Researcher: The target is the Activator of Hsp90 ATPase homologue 1/2-like C-terminal domain-containing protein from Jiulongibacter sediminis.

Target sequence: METKYELEREKLQLNVTRKFAADINEVWRAWTEAEMLDQWWGPQPWYVITKFMDFSEEGKWLYSMNGPAGEKHWSVMEYLEIKPEKFFSSNHSFCDEDGFVIDKLKTPLWEISFARSGNSTVVKVQITYQREEDLDTILEMGFKEGFAMGHSQLDELLKTI

Starting minibinder: MTEEEKKELREMVRSSLLKSWEALSDIEDKERKILFVKQEVMILAMILGGNGEQMEVVKETYREVIKELQ

Modelled complex:
Amino acid sequence: METKYELEREKLQLNVTRKFAADINEVWRAWTEAEMLDQWWGPQPWYVITKFMDFSEEGKWLYSMNGPAGEKHWSVMEYLEIKPEKFFSSNHSFCDEDGFVIDKLKTPLWEISFARSGNSTVVKVQITYQREEDLDTILEMGFKEGFAMGHSQLDELLKTI
Amino acid sequence: MTEEEKKELREMVRSSLLKSWEALSDIEDKERKILFVKQEVMILAMILGGNGEQMEVVKETYREVIKELQ
Repeated sequence: METKYELEREKLQLNVTRKFAADINEVWRAWTEAEMLDQWWGPQPWYVITKFMDFSEEGKWLYSMNGPAGEKHWSVMEYLEIKPEKFFSSNHSFCDEDGFVIDKLKTPLWEISFARSGNSTVVKVQITYQREEDLDTILEMGFKEGFAMGHSQLDELLKTI
Repeated sequence: MTEEEKKELREMVRSSLLKSWEALSDIEDKERKILFVKQEVMILAMILGGNGEQMEVVKETYREVIKELQ
């Protein structure tokens, strides 16, 4: 199982696809429940601590990424559309510990879809950026490597449930 | 972002990157220490969600820190 990346520069989109060896309800919960996200979202040795989660349209997931030397960074996912076990969309932003986002209007749109594939589930993450240089910068900073590490951790988590 | 907002983000990121560097104070291998700091930049890329002005500040701060520590 390998994370695939497809870059559509004309649409300002990064498409991330991965197949998980688990039923769609289990994969959906892993992407939508704080107790699950806390276990896989942060590439080790970094880890996630959820401060607040309301998984509903107009709700939020406020969490910190925590490093081994006591580093701490806050992020918030603000949910827009939710179709259970099929799709959700959100804005995903760096924030302060109370969830306040600087420059909210420039936050990229995240669209995450789930589909059955035999006994497995395919997850597609489509991220739409506002500028082409944003795509270049995110890739230079190691986004693909970090996201793939998280997906490998999710593979292991799904074996335990 | 205002200039004050950029300054605050830079100072926070700089402080955190230096903390990551200092965590390996017993390690003489600068290449290994740089990789540890780059891991934090990767984390920031994941949580910034692609906000370009924030990413530019983070990337500039990382470059400044690495230059100072080499």

Modeller: All structures and binding effects here are computed, and would need experiments to confirm them.

Researcher: Are the binder swaps Ala23→Gly, Glu40→Asn and Met46→Phe together expected to increase affinity?

Modeller: Yes, an increase is expected. In the second helix, Asn40 keeps the hydrogen bond to target His73 while removing a negative charge beside target Glu71. Phe46 still meets target Phe147 and trades Pro43 and Gly146 for Trp41, Met65 and Phe143. Loop position 23 only grazes the target either way. Less repulsion and better aromatic packing may both contribute. All three swaps carry forward in the incumbent, the best design so far.

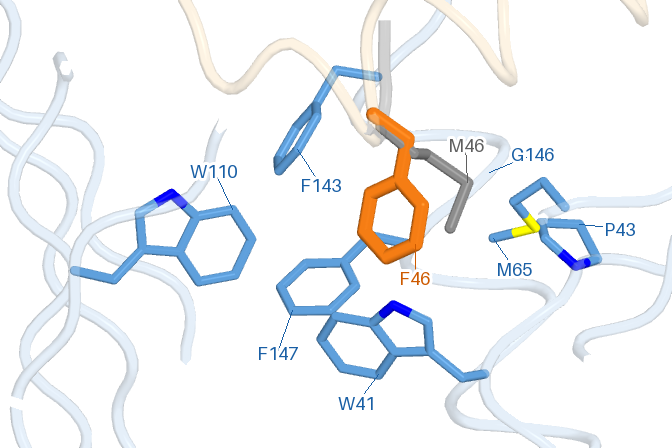
Met46→Phe with target Trp41, Met65, Phe143 and Phe147, showing the old side chain in gray, the new in orange and target residues in blue. Dashes in these pictures mark polar contacts in a single prediction; the text counts only contacts that most of the models share.

Researcher: Assume Asn40→Tyr, Phe46→Thr and Gly49→Ala are introduced. Is binding predicted to drop?

Modeller: Yes, it is predicted to drop, and the binder sits differently. Tyr40 loses the bond to target His73. Thr46 leaves the hydrophobic cluster for target Phe94 and Lys106, while loop residue Ala49 brushes that lysine. A small polar threonine probably replaces the ring poorly, though its effect isn't isolated.

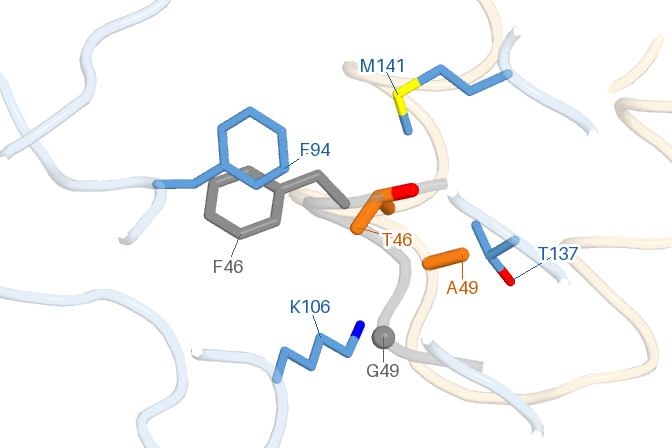
Phe46→Thr and Gly49→Ala near target Phe94 and Lys106, with the old binder laid onto the new pose.

Researcher: Claim: a mutant with Glu5→Met, Asn40→Ile and Gly52→Asn binds about as well as the incumbent. True or false?

Modeller: False; it is predicted to bind worse, in another pose. Ile40 lies against target Trp46 and Glu71, but its side chain cannot hydrogen-bond to His73. Met5 gives up target Ile102, and Asn52 finds no lasting partner.

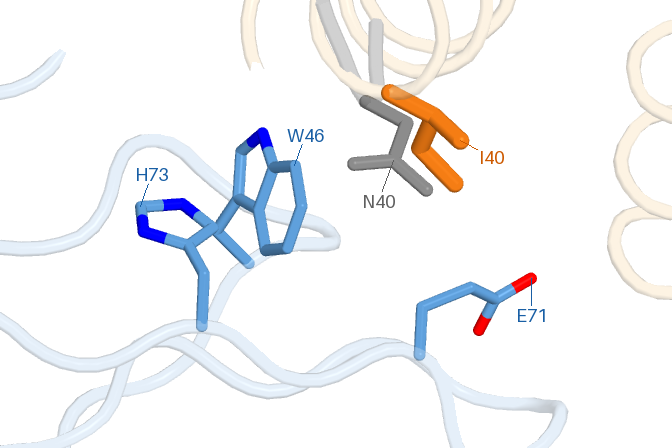
Asn40→Ile with target Trp46, Glu71 and His73.

Researcher: Does the Ser16→Asp mutant outperform the incumbent?

Modeller: No, it is predicted to underperform. This first-helix position keeps its hydrogen bond to target His73 and adds one to the backbone of target Lys72. However, aspartate also presses against target Glu71, so the cost of adjacent negative charges may outweigh the extra bond.

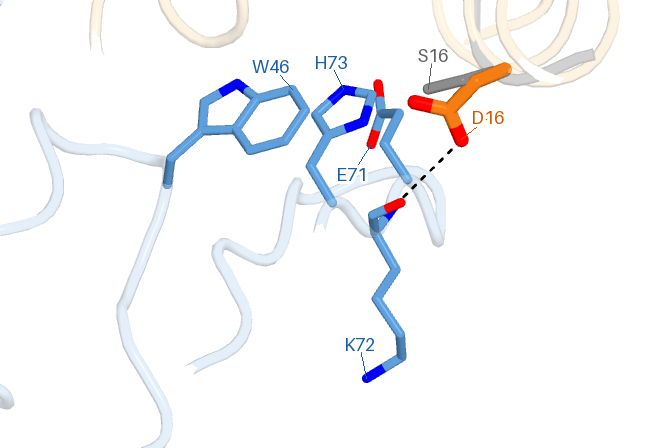
Ser16→Asp with target Glu71, Lys72 and His73.

Researcher: Do Met12→Gln, Leu24→His and Leu48→Arg compromise binding?

Modeller: No, predicted binding matches the incumbent, which stays. Gln12 largely lets go of target Phe94, but Arg48 still rests against that ring, perhaps using its hydrocarbon stem as leucine would. Loop position 24 has no stable contact before or after.

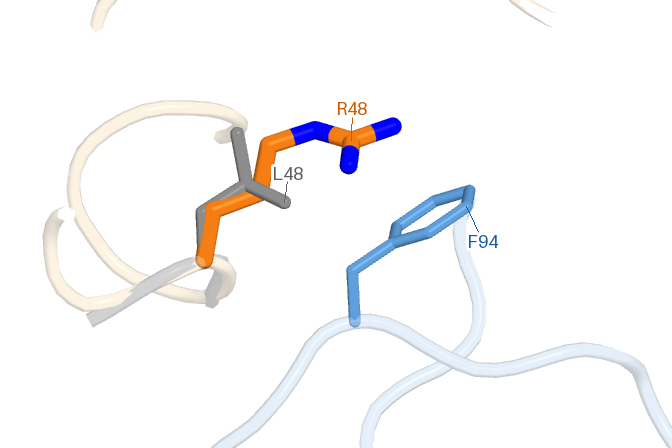
Leu48→Arg beside target Phe94.

Researcher: Are Met12→Tyr, Gln39→Phe and Gly50→Asn expected to increase affinity?

Modeller: No; a large decrease is expected, with a changed pose. Phe39 engages target Pro43, Trp46 and Met65, where glutamine only skimmed the surface. Tyr12 loses target Phe94, and Asn50 loses the loop glycine's light contacts. The new Phe39 ring may compete for the patch that binder Ile43 occupies, but any of the swaps could be responsible.

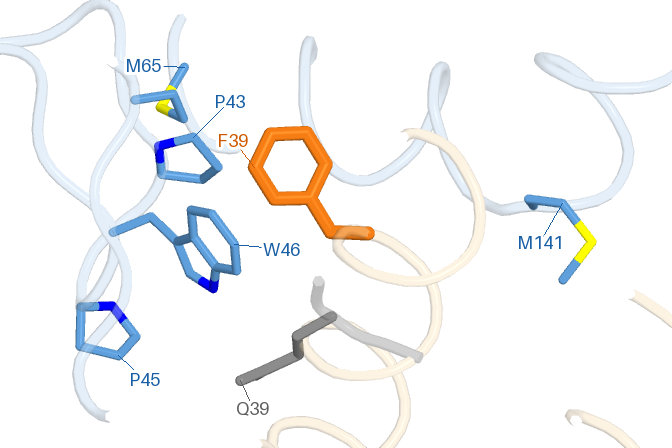
Gln39→Phe with target Pro43, Trp46 and Met65.

Researcher: Assume Ile47→Val is introduced alone. Is binding predicted to drop?

Modeller: No, it's predicted to rise, and Val47 joins the incumbent. This second-helix residue keeps the same target partners, Met65, His73, Ser75 and Phe94, including its backbone hydrogen bond to Ser75. Neighbouring binder Phe46 exchanges target Trp41 and Met65 for Gly146. Being one carbon smaller may let valine seat more comfortably, but the contacts alone don't explain the gain.

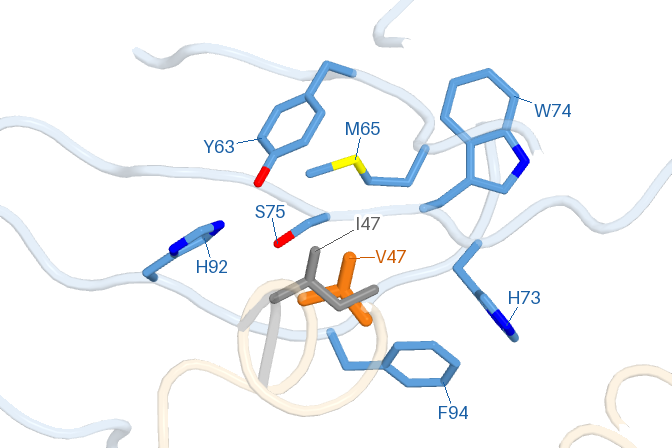
Ile47→Val with target Met65, His73, Ser75 and Phe94.

Researcher: Claim: Asn40→Tyr, Val47→Ile and Gly49→Ala leave binding about equal to the new incumbent's. True or false?

Modeller: False; modelled binding is worse, and the pose changes. Tyr40 again lacks the bond to target His73. The restored Ile47 meets target Phe94 and Ile102, losing Met65, His73 and Ser75, and Ala49 makes no lasting contact. Isoleucine fitted the earlier pose, so the other swaps probably drive the move.

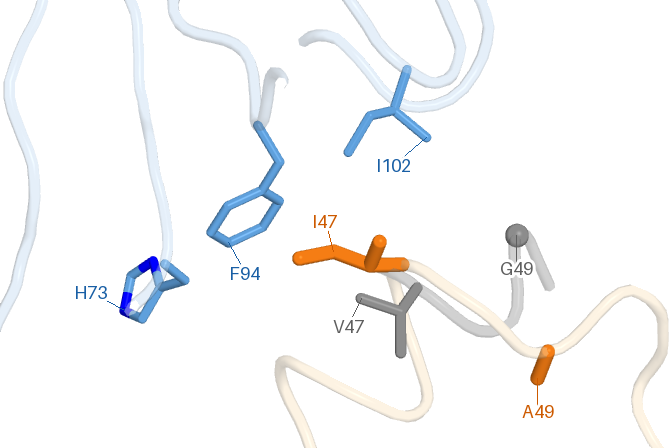
Val47→Ile and Gly49→Ala near target His73, Phe94 and Ile102, with the old binder laid onto the new pose.

Researcher: Does a mutant with Leu48→Arg, Glu56→Leu and Lys59→Glu outperform the incumbent?

Modeller: No, it is predicted to underperform by a wide margin. The third helix loses its salt bridges, from Glu56 to target Arg131 and from Lys59 to target Glu140, and Glu59 now faces a like charge. Arg48 retains target Phe94, though binder Val47 loses much of its packing. Since Arg48 was tolerated in an earlier combination, disrupted charge pairing is the likelier cause.

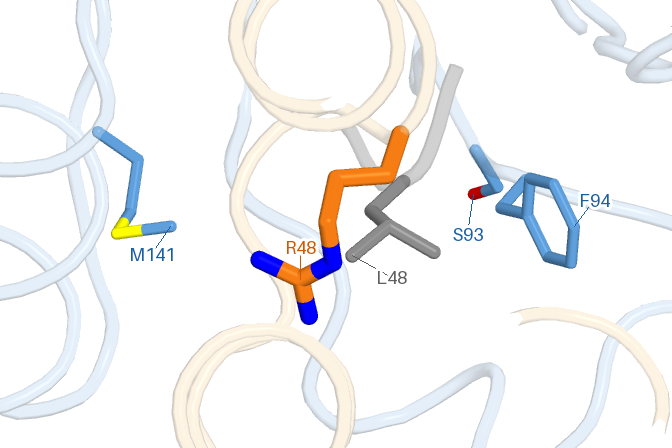
Leu48→Arg with target Ser93, Phe94 and Met141.

Researcher: Does Asn51→His compromise binding?

Modeller: Yes, the prediction is that it does. Asn51, in the loop before the third helix, hydrogen-bonds to target Asp103. Histidine loses that bond and merely brushes target Glu133 in a different pose, suggesting that the small amide helps position the binder.

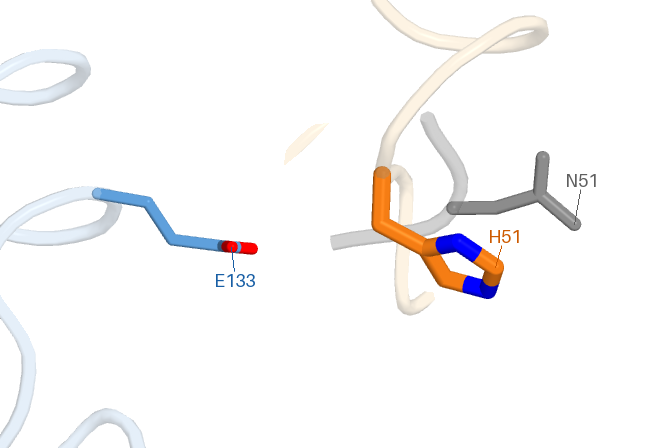
Asn51→His near target Glu133, with the old binder laid onto the new pose.

Researcher: Is Ile43→Val expected to increase affinity?

Modeller: No; no change is expected, so Ile43 stays. The shorter side chain on the second helix loses target Pro43 but keeps Trp46 and Met65, which appears to be enough hydrophobic contact.

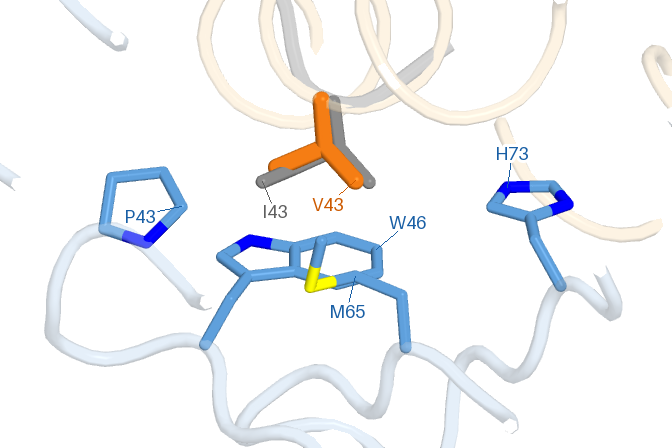
Ile43→Val with target Pro43, Trp46 and Met65.

Researcher: Assume Leu48→Asn, Gly52→Pro and Glu53→His are introduced. Is binding predicted to drop?

Modeller: Yes, a drop is predicted. Asn48 stays against target Phe94, Pro52 meets target Lys106 and Asp134, and His53 bonds to target Asp103. Meanwhile, binder Asn51 loses its own bond to that aspartate, and binder Val47 loses target His73. The new contacts may not repay those losses, or the cost of a polar amide against Phe94.

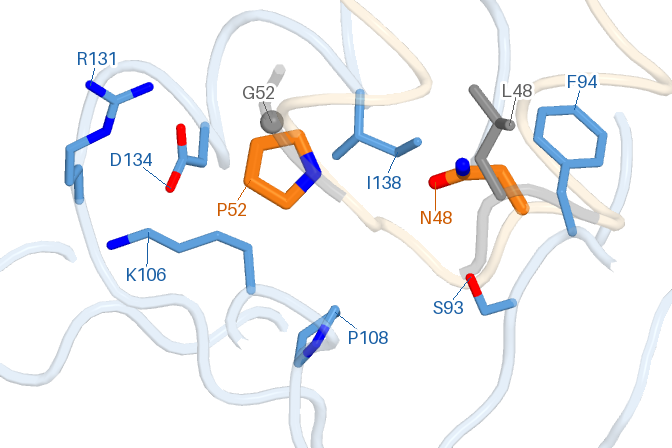
Leu48→Asn and Gly52→Pro with target Phe94, Lys106 and Asp134.

Researcher: Claim: the mutant with Ile43→Val, Thr61→Val and Lys67→Glu binds about as well as the incumbent. True or false?

Modeller: True, they are predicted to bind about equally, and the incumbent stands. Val43 here keeps target Pro43, Trp46 and Met65. Third-helix positions 61 and 67 have no persistent target contact in either design.

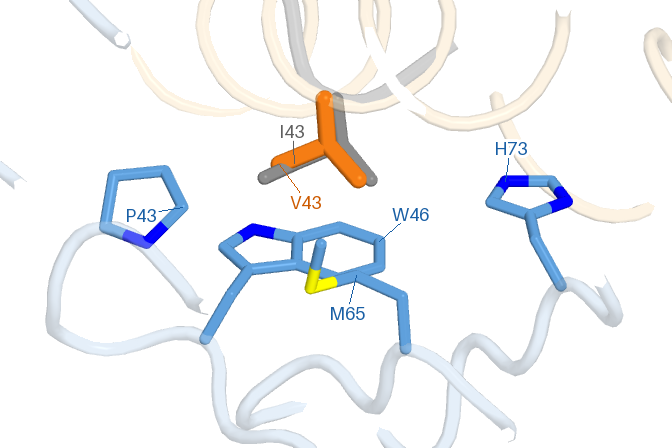
Ile43→Val with target Pro43, Trp46, Met65 and His73.

Researcher: Does the Leu24→Thr mutant outperform the incumbent?

Modeller: No, they are predicted to perform alike, so Leu24 remains. Neither side chain engages the target from this loop, which probably explains the indifference.

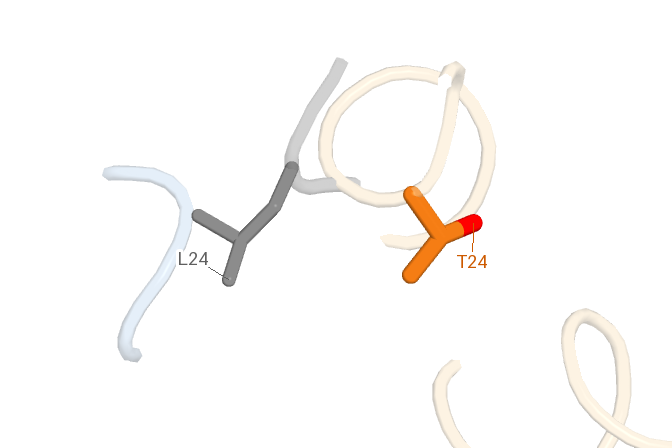
Leu24→Thr, with the old binder laid onto the new pose and no target residue close enough to draw.

Researcher: Do Ile43→Val, Leu44→His and Glu53→Gln compromise binding?

Modeller: Yes, predicted binding suffers greatly. The binder shifts, carrying Val43 from its usual patch to target His73, Phe94 and Met141. His44 touches target His73 as leucine did, Gln53 loses glutamate's faint contacts, and binder Met12 leaves target Phe94. Val43 alone was neutral, so suspicion falls on the other swaps, perhaps especially the polar ring at 44.

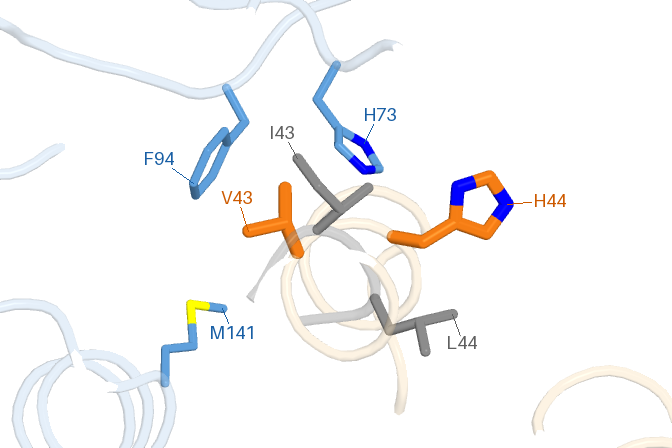
Ile43→Val and Leu44→His near target His73, Phe94 and Met141, with the old binder laid onto the new pose.

Researcher: Is Lys19→Tyr expected to increase affinity?

Modeller: No; a decrease is expected. Lys19, on the first helix, lies against target Glu71, whereas tyrosine meets target Ala69 in a different pose. Losing a positive charge beside that glutamate is a plausible cause.

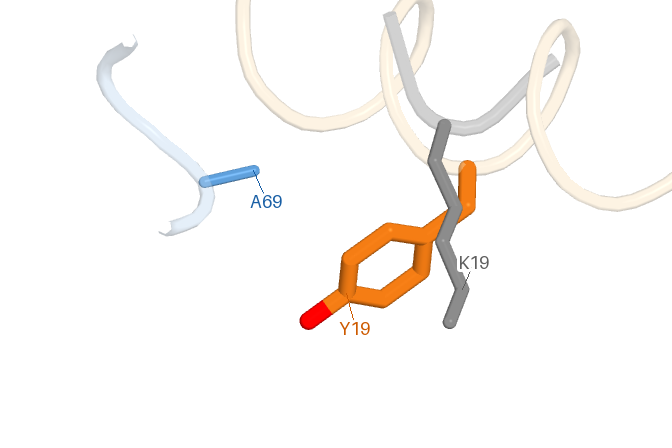
Lys19→Tyr near target Ala69, with the old binder laid onto the new pose.

Researcher: Which design is best overall?

Modeller: The one carrying Ala23→Gly, Glu40→Asn, Met46→Phe and Ile47→Val, which is predicted to bind far better than the start.

Final sequence: MTEEEKKELREMVRSSLLKSWEGLSDIEDKERKILFVKQNVMILAFVLGGNGEQMEVVKETYREVIKELQ

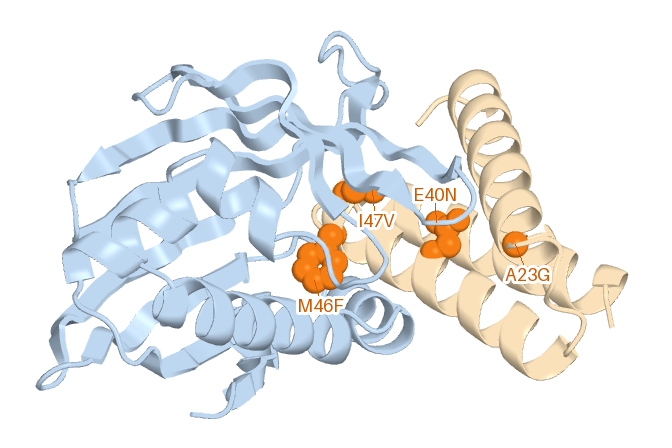
The final complex, with the target pale blue, the binder pale orange and side chains that differ from the start as orange spheres.

Researcher: What does this target want from a binder?

Modeller: The predictions favor a hydrophobic face on the second helix: isoleucine or valine at 43 against target Trp46 and Met65, leucine at 44 against His73, phenylalanine at 46 against Phe143 and Phe147, and compact valine at 47 beside Ser75 and Phe94.

Around that face, they favor matched polar partners: binder Ser16 and Asn40 for target His73, binder Asn51 for target Asp103, and binder Lys19, Glu56 and Lys59 for target Glu71, Arg131 and Glu140, respectively. Binder positions 24, 61 and 67 appear tolerant.

They disfavor acidic side chains near target Glu71 or Glu140, and trading hydrogen bonds or salt bridges for bulk. Mutants replacing binder Gly49, Gly50 or Gly52 also fare worse, though that evidence, like that for positions 40, 44, 46, 56 and 59, comes only from combined swaps.